Scientist: How can an antibody cover greasy strands while also satisfying the glutamate, serine and glutamines around a neighbouring loop? That is the problem at this site on a reverse transcriptase RNase H-like domain-containing protein from quinoa.

The target sequence is: MTPPLLSKTADGKSLQLYLAVSTQAVSAVLAREAESQQLPVYYISKTLLSVETRYSSLEKLVLALVVASRKIRHYFETHPIVVKTNYSVKVVLRRPELTG

The starting antibody Fv, numbered sequentially along each chain, is: VH: DVQLQESGPSLVKPSQTLSLTCSVTGDSITSGSWSWIRKFPGNRLEYMGYVRSSGNARYNPSLKSRISITRDTSKNQYYLDLNSVTTEDTATYYCANGNLEYWGQGTLVTVSA VL: DIVLTQSPATLSVTPGNSVSLSCRASQSEGVVPHWYQQKSHESPRLLIKYTFVLESGIPSRFSGSGSGTDFTLSINSVETEDFGMYFCQQVSDRSTTFGGGTKLEIK

In silico complex, binder last:
């Protein structure tokens, strides 16, 4: 995963997580709003394993979310996260601290 | 929804100030940020700057000595002033919101003697 | 400043064929470009955010990809309404810049 650090966040402010899938990869971009402009914060990509390439688009989106939640756990713990997809699914997430 | 429209002169003489107005409908200009962009002959785009929701502006460094972006919240308008223009400032000028999602129609401004 | 170099400057295509438009950045860090279309006598239209996020209302024949310094806008099965200029754009804490554009024209 090659995560570009694009801009800094302000703690507690809502962030937007954009997810995308292809036949061979899943990707996510974490974005923030600064003074009414959206700026990228973090980029994540994962090349799919052979078995994962056979997942449905929805299953790949769930995988993208899981991969993102692991790679950028700090942001999930410190910000409400609004997940954006082209499947008309909107989820506000705050990563639980249940695992410690 | 949000609509933007540029207005102002189409011809400006060298050394004068180019002054343009952007009229915004469908949203309050105090709730967001608002940009000016220009397109030169030859299709090169240049981001000029924006005014923030706070009312403060930020400018492209290449223009900083000559540019001013201001607003009038009672008219729901914001403005571009570009001082000391030359023929190299001939371009189509666009207003747009901060994320460049909504653009005006554009206005061609020619700088010539 | 981050320089975005688009190539080719002009791309001629017969409707129905597929094309790819290139955007190359002068540095890899901080670049997740957006893509815009501008048809003749129209204002720019946002197509793709953050390299790969298709905007609502944009046909699925448009897609974006790339990483590092090399980014691509792909149009599968070009339609007559797709001809015009295409620009990539980056935004960061420090600057907002555009590529020089690619003109997509009928062959």
């Amino acid at each position: 995963m090659t995560p570009p650090l694009l801009s800094k966040t302000a703690d507690g402010k809502s962030l937007q997580l954009y997810l995308a899938v292809s036949t061979q990869a899943v990707s996510a971009v974490l974005a923030r709003e600064a003074e009414s402009q959206q700026l990228p914060v973090y980029y994540i990509s994962k090349t799919l394993l052979s078995v994962e390439t056979r997942y449905s688009s929805l299953e790949k989106l769930v995988l993208a979310l899981v991969v993102a939640s692991r790679k950028i756990r700090h942001y999930f713990e410190t910000h409400p996260i609004v997940v954006k997809t082209n499947y008309s699914v909107k989820v506000v997430l705050r990563r639980p601290e249940l695992t410690g | 929804d949000v609509q933007l429209q540029e207005s102002g002169p189409s011809l400006v003489k060298p050394s004068q100030t180019l002054s343009l107005t952007c009229s915004v409908t469908g949203d309050s200009i105090t709730s967001g940020s608002w940009s000016w962009i220009r397109k030169f002959p030859g299709n090169r785009l240049e981001y000029m700057g924006y005014v923030r929701s706070s009312g403060n502006a930020r400018y492209n460094p290449s223009l900083k000595s000559r540019i001013s972006i201001t607003r009038d919240t009672s008219k729901n308008q914001y403005y571009l002033d570009l001082n000391s223009v030359t023929t190299e400032d001939t371009a189509t000028y666009y207003c747009a919101n901060g994320n460049l999602e909504y653009w005006g129609q554009g206005t061609l401004v020619t700088v010539s003697a | 400043d981050i320089v975005l170099t688009q190539s080719p400057a002009t791309l001629s295509v017969t409707p129905g064929n597929s094309v790819s438009l290139s955007c190359r950045a002068s540095q890899s860090e901080g670049v997740v470009p957006h893509w815009y279309q501008q048809k003749s006598h129209e204002s720019p239209r946002l197509l793709i955010k953050y390299t790969f996020v298709l905007e609502s209302g944009i046909p699925s024949r448009f897609s974006g990809s790339g990483s590092g310094t090399d980014f691509t806008l792909s149009i599968n099965s070009v339609e007559t309404e797709d001809f015009g200029m295409y620009f990539c754009q980056q935004v960061s804490d420090r600057s907002t810049t555009f590529g020089g554009g690619t003109k997509l024209e009928i062959k």

Colleague: Every structure and binding effect here is a model's prediction, plausible but unmeasured.

Scientist: The first variant is light-chain Y50D. Tyr50 lies against the target's Tyr18, Val29, Ala31 and Pro40. What happens?

Colleague: It is predicted to bind more weakly, with no reliable pose. A short, charged aspartate probably cannot replace a ring covering that nonpolar patch.

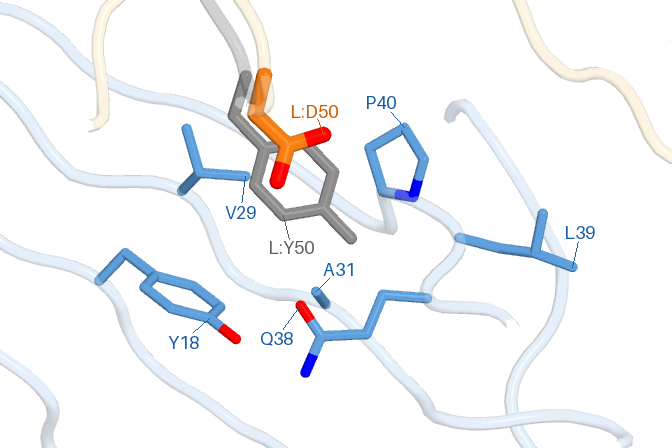
Light-chain Y50D near target Tyr18, Val29, Ala31 and Pro40, with the old side chain gray, the new one orange and target residues blue. Dashes in these pictures mark polar contacts in a single prediction; a bond that most other predictions lack is treated as absent in the text.

Scientist: What about light-chain Y50M and E29F with heavy-chain S33E? Tyr50 covers that patch, Glu29 has no consistent contact, and Ser33 hydrogen-bonds to the backbone of target Glu35.

Colleague: The variant is inferior by the score, and its placement is uncertain. Glutamate might repel target Glu35, but the substitutions cannot be separated.

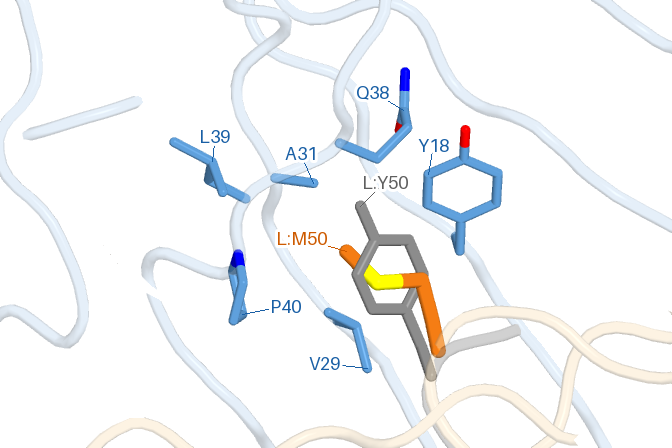
Light-chain Y50M near target Tyr18, Val29, Ala31 and Pro40.

Scientist: And light-chain F52I? Phe52 touches the target's Ala20, Ser27, Ala28, Val29 and Tyr43.

Colleague: Predicted binding is about the same. Isoleucine keeps all but target Tyr43, suggesting that a branched hydrophobe can serve here. The starting design remains the incumbent.

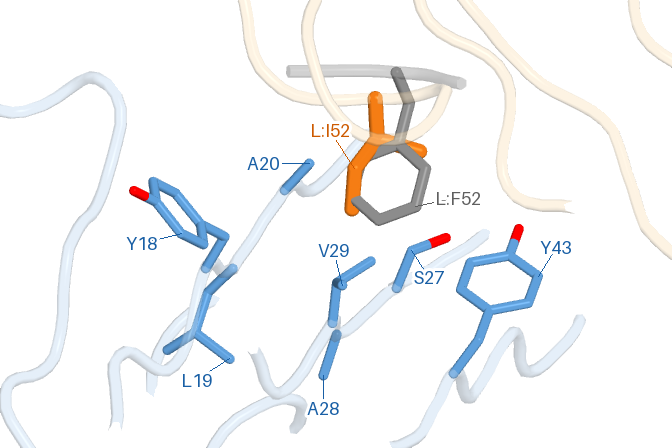
Light-chain F52I near target Ala20, Ser27, Val29 and Tyr43.

Scientist: Next is heavy-chain S33F with light-chain V53P and V91G. The old residues meet the target's Glu35 backbone, Tyr18 and Leu39, respectively.

Colleague: The modelled interaction gets weaker, and no dependable pose emerges. Losing the hydroxyl, constraining a loop with proline or removing a side chain could each contribute.

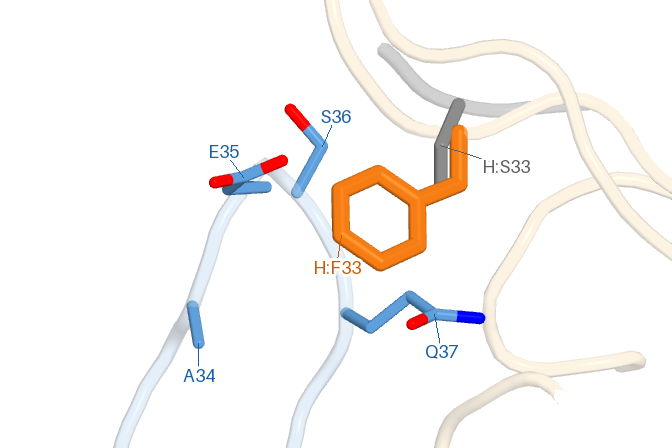
Heavy-chain S33F near target Glu35 and Ser36, overlaid on the earlier design's pose.

Scientist: Suppose the light chain takes K49F, V91M and D93T. Lys49 hydrogen-bonds to target Tyr18, Val91 touches target Leu39, and Asp93 contacts target Ser7 and forms a salt bridge with target Arg32.

Colleague: That is predicted to impair binding. Two polar partnerships may be lost, though the docking is too uncertain to tell.

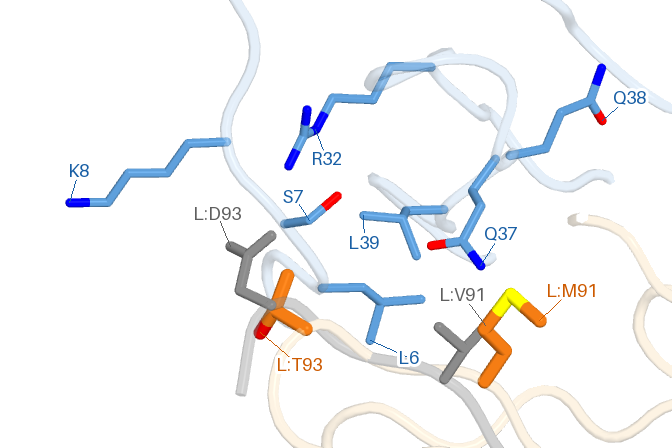
Light-chain D93T and V91M near target Ser7, Arg32 and Leu39.

Scientist: What does heavy-chain N99F do? In CDR-H3, Asn99 touches target Gln37 and Gln38, hydrogen-bonding to the latter's backbone.

Colleague: It is predicted to improve binding and becomes the incumbent. Phe99 rests against the target's Glu33, Ser36 and Gln38. Light-chain Tyr50 gains a hydrogen bond to target Glu33, while the salt bridge to target Arg32 disappears. Even polar side chains have carbon stems, and covering them with a ring may outweigh the lost bonds.

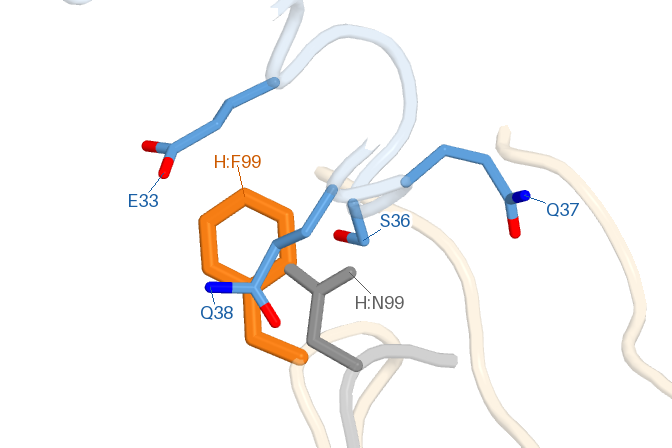
Heavy-chain N99F near target Glu33, Ser36 and Gln38.

Scientist: On that background, how about light-chain V91L? Val91 now only grazes the target's Gln38, Leu39 and Pro40.

Colleague: The score is essentially unchanged. Leucine reaches target Gln38, and light-chain His34 hydrogen-bonds to that glutamine, but these additions apparently matter little.

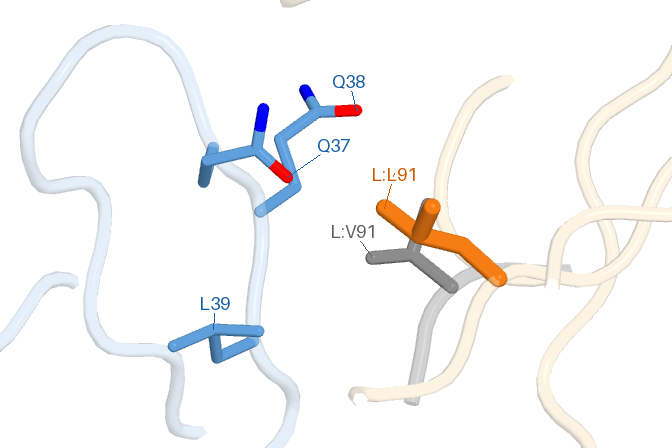
Light-chain V91L near target Gln38 and Leu39.

Scientist: And heavy-chain G32P, where the glycine makes no lasting contact?

Colleague: Modelled binding holds level. Proline touches target Glu35, which gains a salt bridge with heavy-chain Arg52 but loses a hydrogen bond from heavy-chain Ser53. The exchange may simply cancel out.

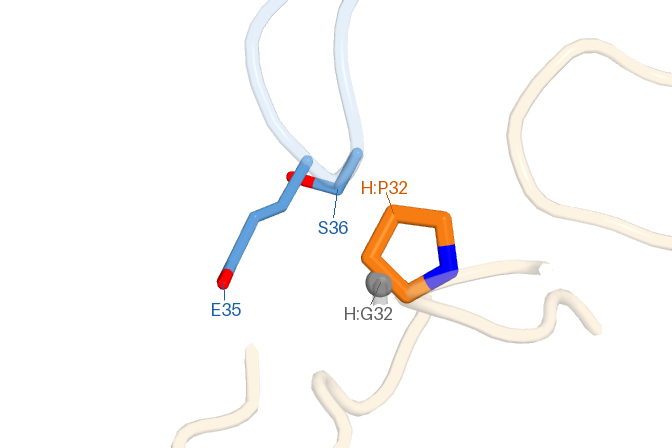
Heavy-chain G32P near target Glu35 and Ser36.

Scientist: Now take heavy-chain F99W with light-chain K49E and Y50R. Phe99 covers target Glu33, Ser36 and Gln38. Lys49 bonds to target Tyr18, while Tyr50 spans the strands and bonds to target Glu33.

Colleague: This variant is far inferior by the score and has no trustworthy pose. Charge on the nonpolar patch could be costly, as with light-chain Y50D, though the other substitutions may contribute.

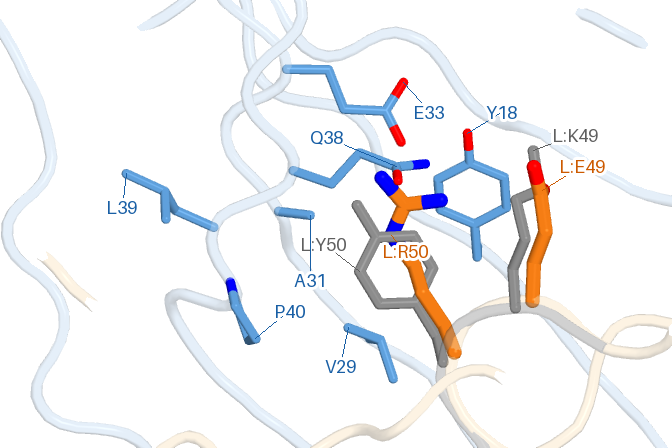
Light-chain Y50R and K49E near target Tyr18, Val29 and Glu33, overlaid on the earlier design's pose.

Scientist: What of light-chain V32L, in CDR-L1? Val32 touches target Leu5 and Pro40.

Colleague: It is predicted to bind much more tightly, so it joins heavy-chain Phe99 in the incumbent. Leu32 contacts the target's Leu6, Val29, Pro40 and Tyr43. Its extra reach probably fills a hydrophobic space that valine leaves open.

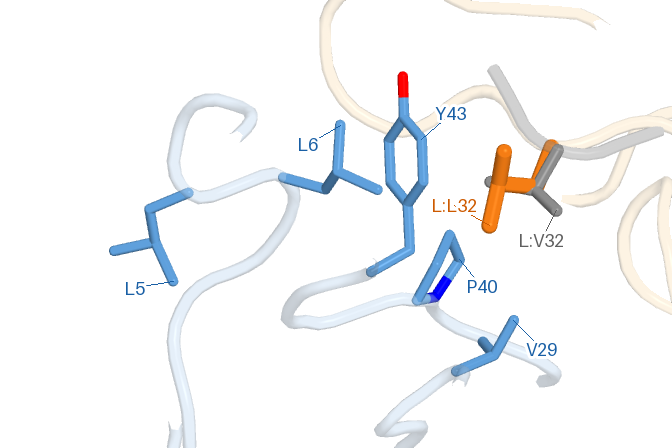
Light-chain V32L near target Leu6, Val29, Pro40 and Tyr43.

Scientist: Then comes heavy-chain G32T and F99N with light-chain H34V. Gly32 brushes target Glu35, His34 brushes target Gln38, and Phe99 now covers both, plus target Glu33 and Ser36.

Colleague: The modelled interaction gets much weaker, with no settled pose. Undoing the phenylalanine gain is a plausible cause, but it is not isolated here.

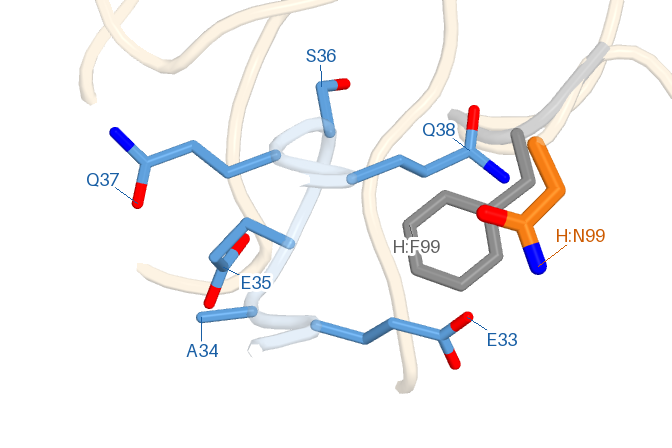
Heavy-chain F99N near target Glu33, Glu35, Ser36 and Gln38, overlaid on the earlier design's pose.

Scientist: What if heavy-chain F99N comes with heavy-chain S33H and light-chain F52L? Phe99 covers the loop region, Ser33 touches target Glu35 and bonds to target Ser36, and Phe52 meets target Ser27, Val29, Tyr43 and Ser45.

Colleague: Together they are predicted to diminish binding greatly. His33 bonds to the target backbone at Ser36 and Gln37, and Asn99 to that of target Gln38, but Leu52 retains only target Tyr43. Hydrogen bonds to target Glu33 and Glu35 also vanish. The new bonds seemingly cannot repay those losses and the reduced packing.

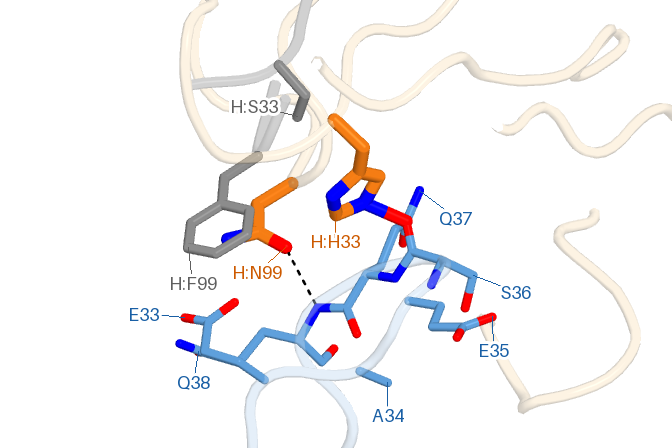
Heavy-chain F99N and S33H near target Glu35, Ser36, Gln37 and Gln38.

Scientist: And heavy-chain F99N with light-chain L32D and V91M? Phe99 covers the loop region, Leu32 fills its hydrophobic space, and Val91 skims target Ser36 through Leu39.

Colleague: Predicted binding is far weaker, and the pose is unresolved. Both earlier gains are removed, and aspartate likely suits that greasy space poorly, though individual effects are unknown.

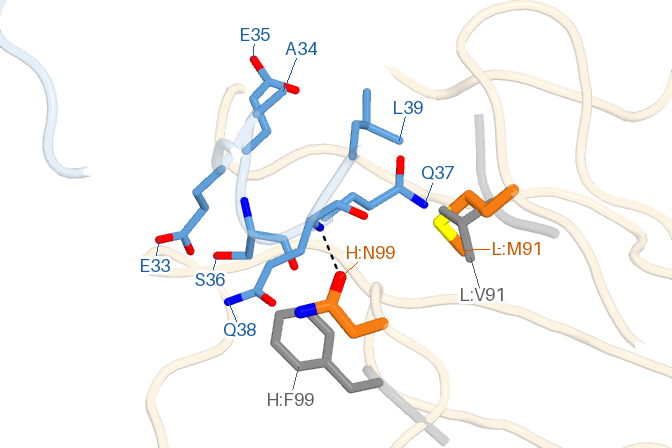
Heavy-chain F99N and light-chain V91M near target Glu33, Gln38 and Leu39.

Scientist: How does light-chain S92R fare? Ser92 has only glancing contact with target Leu39.

Colleague: It is about even by the score. Arginine finds no stable partner, which probably explains why. The incumbent stays.

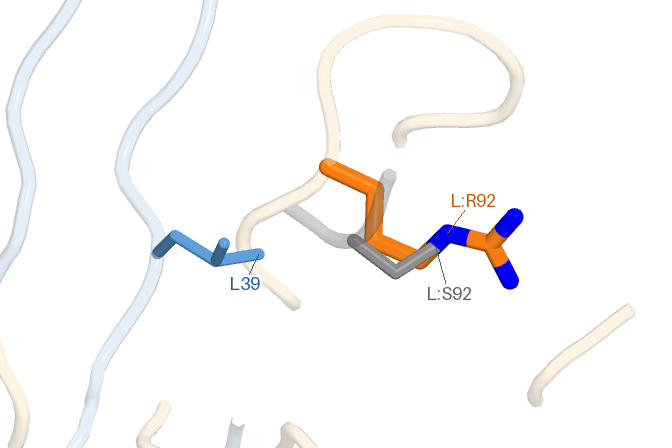
Light-chain S92R near target Leu39.

Scientist: Consider light-chain G30M, V53Y and V91T. Gly30 grazes target Leu6, Ser7 and Pro40, Val53 touches target Tyr18, and Val91 skims target Ser36 through Leu39.

Colleague: The combination is predicted to boost binding, and all three enter the incumbent. Met30 lies against target Pro40 and Val41. Tyr53 contacts the target's Tyr18, Leu19, Lys84 and Thr85, hydrogen-bonding to the Thr85 backbone and to Asn86. Thr91 remains peripheral. A wider footprint is the likely reason, but no single substitution can take the credit.

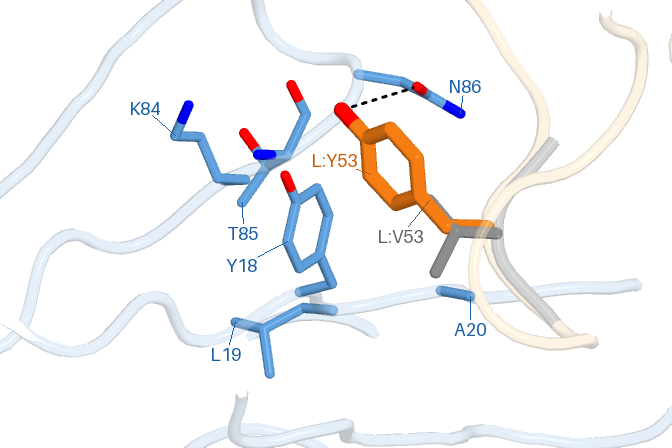
Light-chain V53Y near target Tyr18, Leu19, Lys84, Thr85 and Asn86.

Scientist: And heavy-chain G98H? Gly98 hardly reaches target Ser36.

Colleague: The modelled interaction is little changed. Histidine settles against target Ser36, while heavy-chain Phe99 trades target Glu35 and Ser36 for Gln37. Contact seems merely redistributed, and glycine stays.

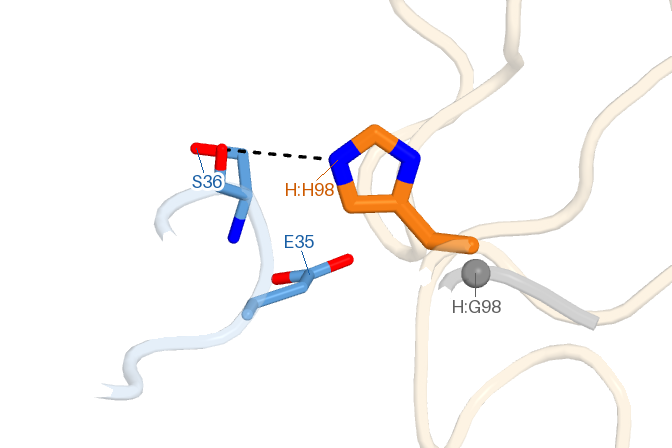
Heavy-chain G98H near target Glu35 and Ser36.

Scientist: Which design is best overall?

Colleague: The one carrying heavy-chain N99F and light-chain G30M, V32L, V53Y and V91T. It is far superior to the start by the score, with a confidently predicted interface.

Its sequence is: VH: DVQLQESGPSLVKPSQTLSLTCSVTGDSITSGSWSWIRKFPGNRLEYMGYVRSSGNARYNPSLKSRISITRDTSKNQYYLDLNSVTTEDTATYYCANGFLEYWGQGTLVTVSA VL: DIVLTQSPATLSVTPGNSVSLSCRASQSEMVLPHWYQQKSHESPRLLIKYTFYLESGIPSRFSGSGSGTDFTLSINSVETEDFGMYFCQQTSDRSTTFGGGTKLEIK

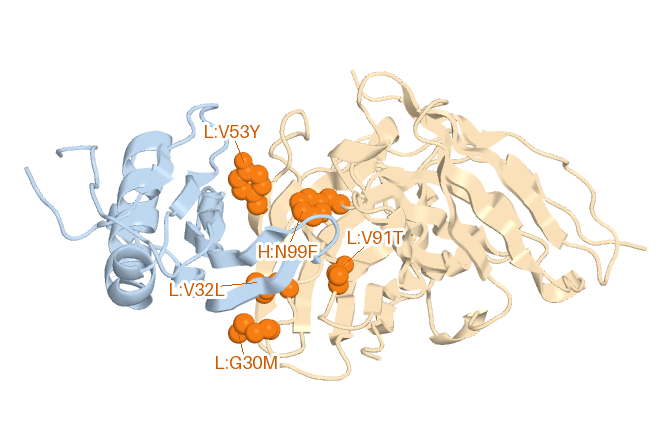
The final complex, with the target pale blue, the binder pale orange and side chains that differ from the start as orange spheres.

Scientist: So what does this target want from a binder?

Colleague: The predictions favor hydrophobic coverage with well-placed hydroxyls. The clearest gains are leucine at light-chain 32, against target Val29, Pro40 and Tyr43, and phenylalanine at heavy-chain 99, over target Glu33, Glu35, Ser36 and Gln38. They also favor tyrosine at light-chain 50 and a sizeable hydrophobe at light-chain 52. Light-chain Met30 and Tyr53 extend the interface, though their support comes only as part of a group. Light-chain Lys49 bonds to target Tyr18, and heavy-chain Ser33 and Ser53 bond to the target loop.

They argue against putting charge on the nonpolar strand patch or trading broad packing for hydrogen bonds. The larger side chains tried singly at heavy-chain 32 and 98 and light-chain 91 and 92 bring no predicted benefit.